Editing a minibinder against an inward rectifier potassium channel domain

The starting design was a 72-residue minibinder with four helices. Its target was an inward rectifier potassium channel C-terminal domain-containing protein from Pieris macdunnoughi, possibly just one domain of it. All structures were modelled, and each gain, loss or tie in binding was computed rather than measured.

Target sequence: MFSKYAIINQRDGNLCMMFRVGNTRKSRIIASNINAYLIKYVADGIDLLNYHQIKLDLKVDASDDVLFIFPLTAVHKIDQRSPFFNVSAKDLLKCNVEILVVFEGTIESTGQPVQTKSSYISNEILWGRRYLEPYYYKKSKHGFVIDFSKFDETYRVNTPLCTAKELFTYYKNRSLRRLH

Starting binder sequence: MTIKEIAKEIVKEARELKDEEKVEKIFKKYVEEYGIDPRQFILDLFDVIEEEVKDDPELLDLIMKAGYNVVQ

The predicted pose of the binder on its target:
Amino acid sequence: MFSKYAIINQRDGNLCMMFRVGNTRKSRIIASNINAYLIKYVADGIDLLNYHQIKLDLKVDASDDVLFIFPLTAVHKIDQRSPFFNVSAKDLLKCNVEILVVFEGTIESTGQPVQTKSSYISNEILWGRRYLEPYYYKKSKHGFVIDFSKFDETYRVNTPLCTAKELFTYYKNRSLRRLH
Amino acid sequence: MTIKEIAKEIVKEARELKDEEKVEKIFKKYVEEYGIDPRQFILDLFDVIEEEVKDDPELLDLIMKAGYNVVQ
């Protein structure tokens, strides 16, 4: 299952767009693949629906591990190659953005393929937010417990409202000042 | 009230309050009273606010974040 919201925050000086994926099945899912696409609708002024897809580069956090027990976070770094490189928080609010997200895998117990899709529109992409951790340590169990009621919860974090391009320029100038 | 009048009032109150949460409540009040389309209403306000506060980046950032949180 996908999180209700995608988020944007700053990670290591970079703006990143993220969404969360959780396994709600009792069976493991193997050979999993997560993809995201920016859908752009090109209207020639009349009822012709033309669109094209731009695949977003993703990296999955928590790739450490053996088991898909904890929710995964898919991360799109907004760098020079990203279609969002020159998109500010205000621009995102103005534009009608649609991001298609696709999870694919194989149900381990049956060998059957599974595909799950969702989308995020502009008002479902929250700028300046971070996901709550959906797990806590429980001493009586000697381990972590997942609280799925927190799967979609976010909290505000201070995040620049400017474009990633502007942010990149800002840090580049600070780096140059440190060089002699 | 016009968009320009509302935006100027928000800037005036934000200069005094300097509190993002309180400014957010002010935005919410105006959206509830005047915002037929809250998203477009906030965008129209931002255009005026950016011009009014262009010389004070810290205040502008506070106001913009407060307004953005109302429509998010």

The binder's third and fourth helices lay against a short target helix and its neighbouring strands and loops. On helix 3, binder L43 packed against target K90, L93 and K94, while D47 and E50 formed salt bridges with K90. Binder R39 hydrogen bonded to the target backbone at L93 and C95.

On helix 4, binder Y68 rested on target A89, L93 and W127, and V71 also met L93. Binder K65 reached target N158 and L161, and the terminal Q72 lay by target L126 and W127. Binder N69 and E24 both engaged target R156.

Each step below was compared with the current lead, meaning the best design up to that point. Edit positions always refer to the binder.

1. The first edit was Q to G at position 72. The glutamine had packed against target L126 and hydrogen bonded to the backbone of W127. Predicted binding was reduced, so the starting design stayed. Glycine only grazed L126 and the hydrogen bond was gone, which suggests that the side chain had helped fasten the binder's end to this strand.

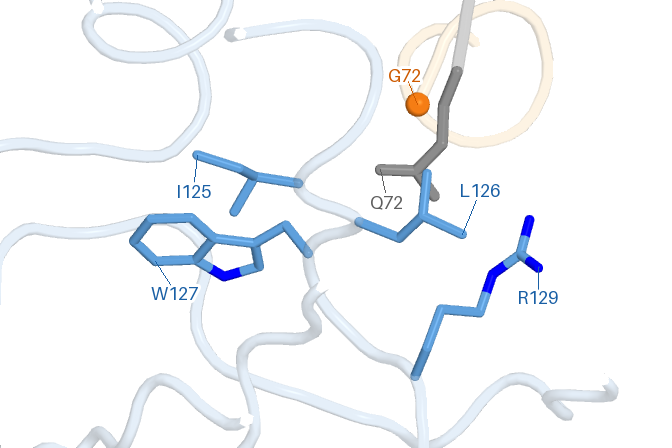
Q to G at position 72 near target I125, L126, W127 and R129, with the old side chain in gray, the new one in orange and target residues in blue. Each close-up shows one of several predicted models, with close polar atoms joined by dashes; only those that persist from model to model count as bonds in the text.

2. Next came I to L at position 26, a helix 2 residue with no lasting target contact. Predicted binding was essentially unchanged, and the edit was not kept. Leucine made no steady contact either, and the exchange of similar hydrophobic side chains was apparently tolerated.

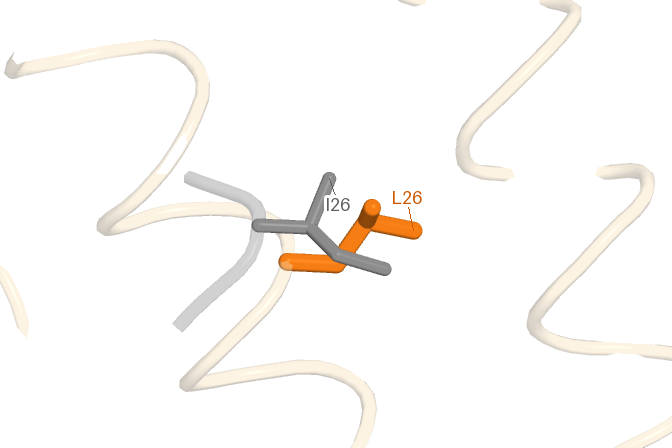
I to L at position 26, with no target residue near enough to draw.

3. This step combined V to I at position 31 with N to Y at position 69. The valine, on helix 2, had no regular target partner, while the asparagine packed against target R156. The modelled interface improved, and both edits entered the current lead. I31 remained out of contact, and Y69 packed on R156. An aromatic ring offers arginine a broad surface and possibly a cation-pi interaction, making tyrosine the more plausible contributor, but neither edit was tested alone.

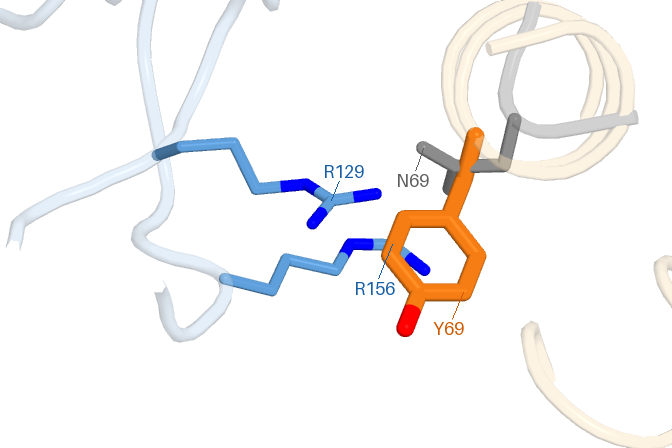
N to Y at position 69, shown with target R129 and R156.

4. The edit was K to Q at position 65, where lysine hydrogen bonded to target N158 and lay against L161. It made no real difference to predicted binding, and lysine stayed. Glutamine kept the L161 contact and hydrogen bonded to the backbone of target T159, while its own backbone bonded to R156. One set of polar contacts seems to have replaced another, so the positive charge did not appear essential.

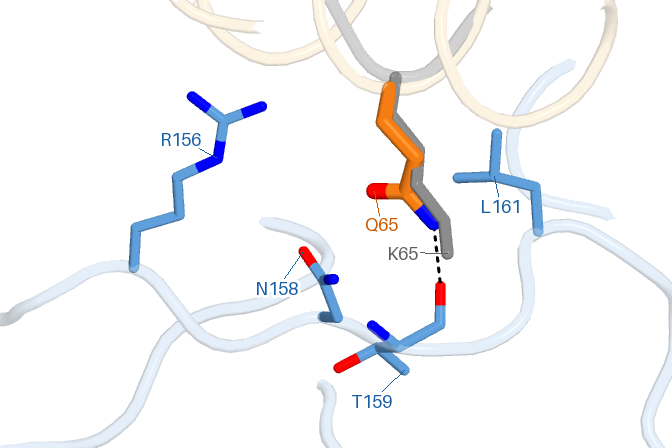
K to Q at position 65 beside target R156, N158, T159 and L161.

5. K to E at position 8 reversed a charge on helix 1, where the lysine had no stable contact with the target. Predicted binding held level, and the current lead was retained. Glutamate also found no partner, which probably explains why the sign of the charge mattered so little.

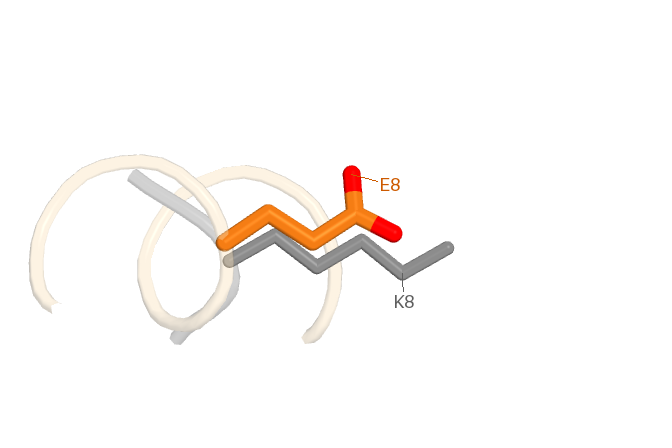
K to E at position 8, with no target residue within drawing range.

6. Y to I at position 68 replaced a helix 4 ring that packed on target A89 and L93. Predicted binding was greatly improved, and this became the current lead. Isoleucine packed against target L161, and binder F46, E50 and M64 all gained packing against target K90. The likely reading is that the bulky tyrosine had held the surfaces apart, and a smaller hydrophobic side chain let its neighbours settle closer.

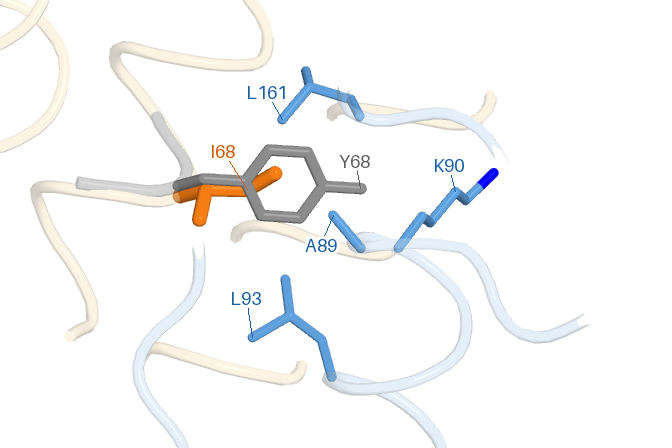
Y to I at position 68 among target A89, K90, L93 and L161.

7. On helix 3, the edit was L to F at position 43. The leucine sat against target K90, L93 and K94. The modelled interface improved, and phenylalanine was carried forward. It touched the same residues, with the ring probably covering more of L93 and the greasy stems of the lysines. Binder R39 gained a hydrogen bond to the backbone of target L92, and F46 now reached L93. Binder I68 shifted from target L161 to A89, and E50 lost its packing on K90 but kept the salt bridge.

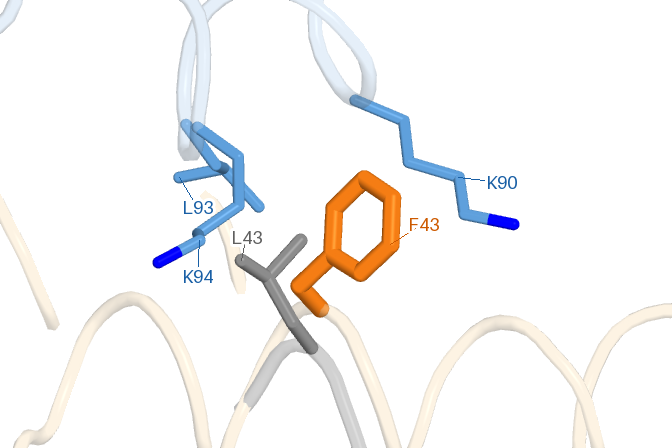
L to F at position 43 against target K90, L93 and K94.

8. Two edits went in together: F to Y at position 46 and D to N at position 61. The phenylalanine packed on target K90 and L93, while the aspartate only brushed L161. Predicted binding was reduced, and both were discarded. Y46 retained K90 but lost L93, N61 still just brushed L161, and binder K65 lost its packing on L161. A hydroxyl may sit poorly on this hydrophobic patch, although the pairing left the responsibility unresolved.

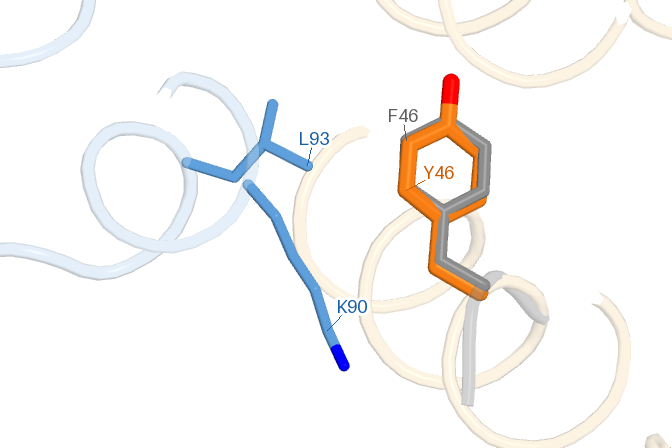
F to Y at position 46, drawn with target K90 and L93.

9. This step paired E to D at position 21 with I to V at position 42. The glutamate had no persistent target contact, and the isoleucine packed on target L93. With both side chains shortened, predicted binding was about the same, and neither edit was adopted. D21 made faint contact with target R156, while V42 scarcely reached L93. Either both changes were minor or they offset each other.

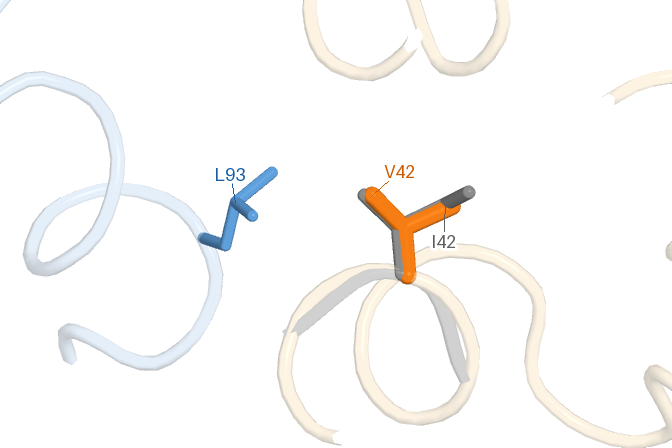
I to V at position 42 next to target L93.

10. The edits were M to P at position 64 and K to Y at position 65. Methionine lightly touched target K90 and L161, and lysine hydrogen bonded to N158 and packed on L161. The modelled interface deteriorated sharply, and the current lead stood. The variant could not be placed reliably on the target, so its contacts are unknown. Proline lacks the backbone NH used in helical hydrogen bonding and may have distorted helix 4, but the tyrosine could also have contributed.

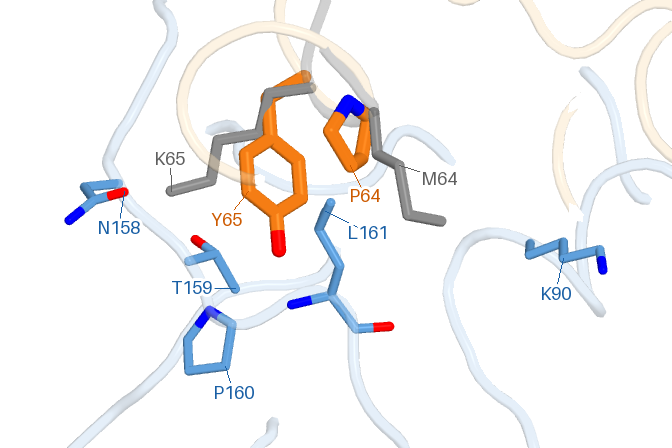
M to P at position 64 and K to Y at position 65, laid onto the earlier design's pose, with target K90, N158, T159, P160 and L161.

11. I to V at position 42 was then tried alone, shortening the side chain that packed on target L93. Predicted binding was effectively unchanged, and isoleucine remained. Valine again made only glancing contact with L93. This suggests that the extra reach of isoleucine contributed little, and that step 9 had not concealed a sizeable trade-off.

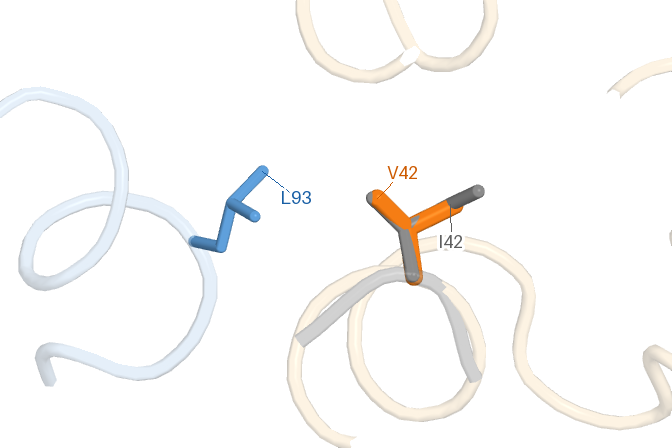
I to V at position 42 as a single edit, shown with target L93.

12. Q to Y at position 72 replaced the glutamine that lay on target L126 and bonded to the W127 backbone. Predicted binding was greatly reduced, and the edit was dropped.

Tyrosine packed against target A89, L92, L93, I125, L126 and W127, hydrogen bonded to the backbones of A89 and L93, and bonded to R129 through its own backbone. Binder I68 gained packing on target L161, and the Y69 backbone bonded to R156. However, binder R39 lost its bonds to the backbones of target L92 and L93, and F46 lost L93. The ring seems to have wedged in at the expense of helix 3. Together with step 1, this points to a position suited to a medium-sized polar side chain.

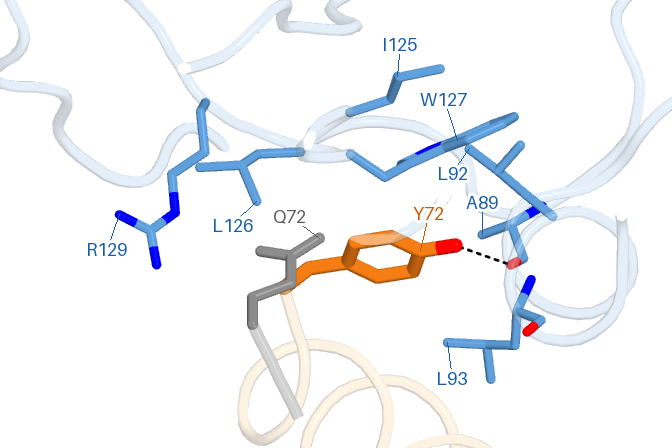
Q to Y at position 72 with target A89, L92, L93, I125, L126, W127 and R129.

13. D to N at position 55 neutralised a loop residue that had no consistent target partner. Predicted binding stayed much as it was, so the edit was left out. Asparagine made no steady contact either, suggesting that this charge played little part at the interface.

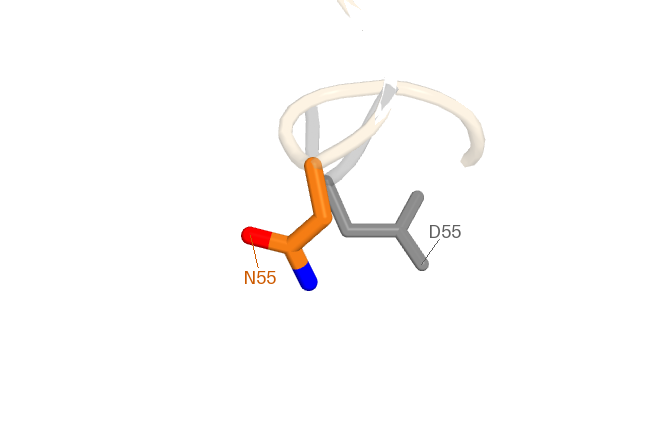
D to N at position 55, with no target residue close enough to show.

14. E to R at position 9 changed a helix 1 glutamate that did not regularly touch the target. There was no appreciable change in predicted binding, and the current lead remained. Arginine also stayed clear of the target. As in step 5, a charge reversal on this helix was probably too remote to matter.

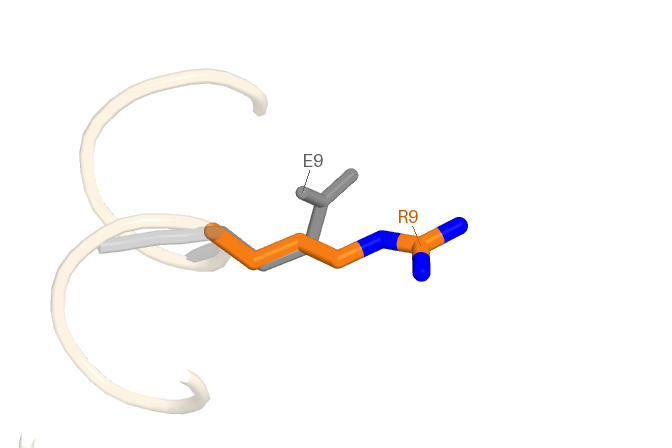
E to R at position 9, with no target residue nearby to draw.

15. M to Y at position 64 was made singly, where methionine grazed target K90 and L161. Predicted binding fell steeply, and methionine was kept. Tyrosine packed on L161, which does not by itself explain the loss. Perhaps this position needs a flexible, helix-friendly side chain, which would also fit the proline variant in step 10.

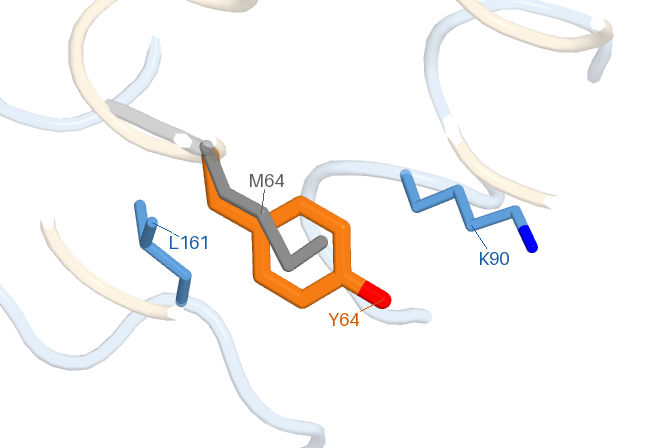
M to Y at position 64, shown with target K90 and L161.

16. The edit was E to G at position 50, where glutamate formed a salt bridge with target K90. The modelled interface deteriorated, and the edit was not kept. Glycine had no steady target contact. Losing the charge pair was the likely cause, though glycine may also have loosened helix 3.

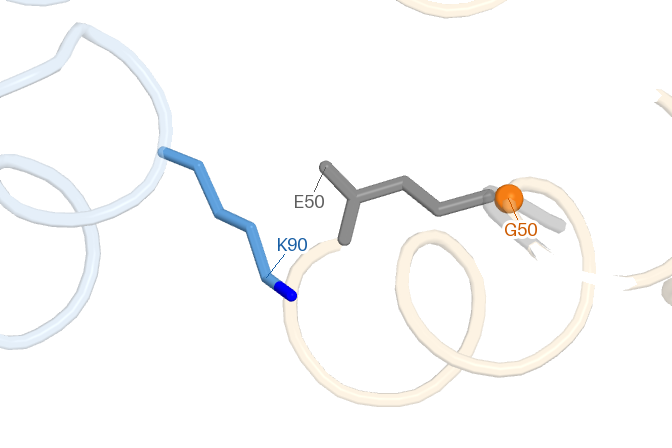
E to G at position 50 near target K90.

The best design overall came from step 7. It carried V to I at position 31, L to F at position 43, Y to I at position 68 and N to Y at position 69. Its predicted binding was greatly improved over the start, and its interface was modelled with confidence.

Final binder sequence: MTIKEIAKEIVKEARELKDEEKVEKIFKKYIEEYGIDPRQFIFDLFDVIEEEVKDDPELLDLIMKAGIYVVQ

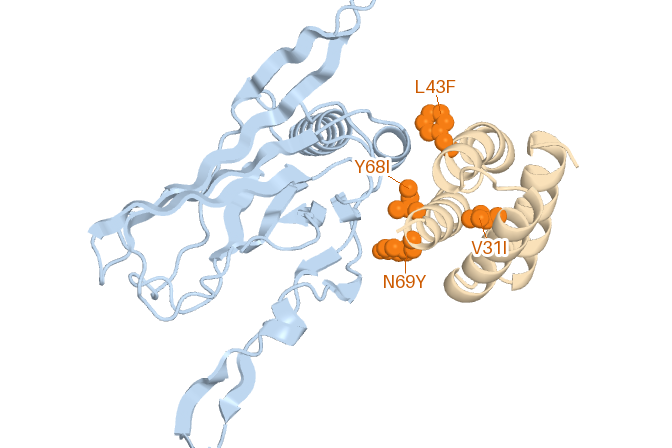
The whole final complex, with the target in pale blue, the binder in pale orange and side chains that differ from the start as orange spheres.

For this target, the predictions favor a fitted hydrophobic surface over target A89, L93 and the stems of K90 and K94. Binder F43, F46 and the compact I68 supplied it, with position 42 accepting either I or V.

Around that patch, they favor acids at binder positions 47 and 50 for target K90, and R39 for the backbone of target L92 and L93. Target R156 was met by binder Y69 and by salt bridges from E20 and E24. Of these surrounding residues, only position 50 was tested alone. Position 65 accepted either K or Q, and glutamine suited position 72.

The predictions argue against tyrosine at binder positions 64, 68 and 72, and glycine at 50 and 72. More tentatively, they argue against proline at 64 and tyrosine at 46. Extra contacts were no guarantee of better predicted binding, especially when they came at the cost of helix 3's contacts with target L93.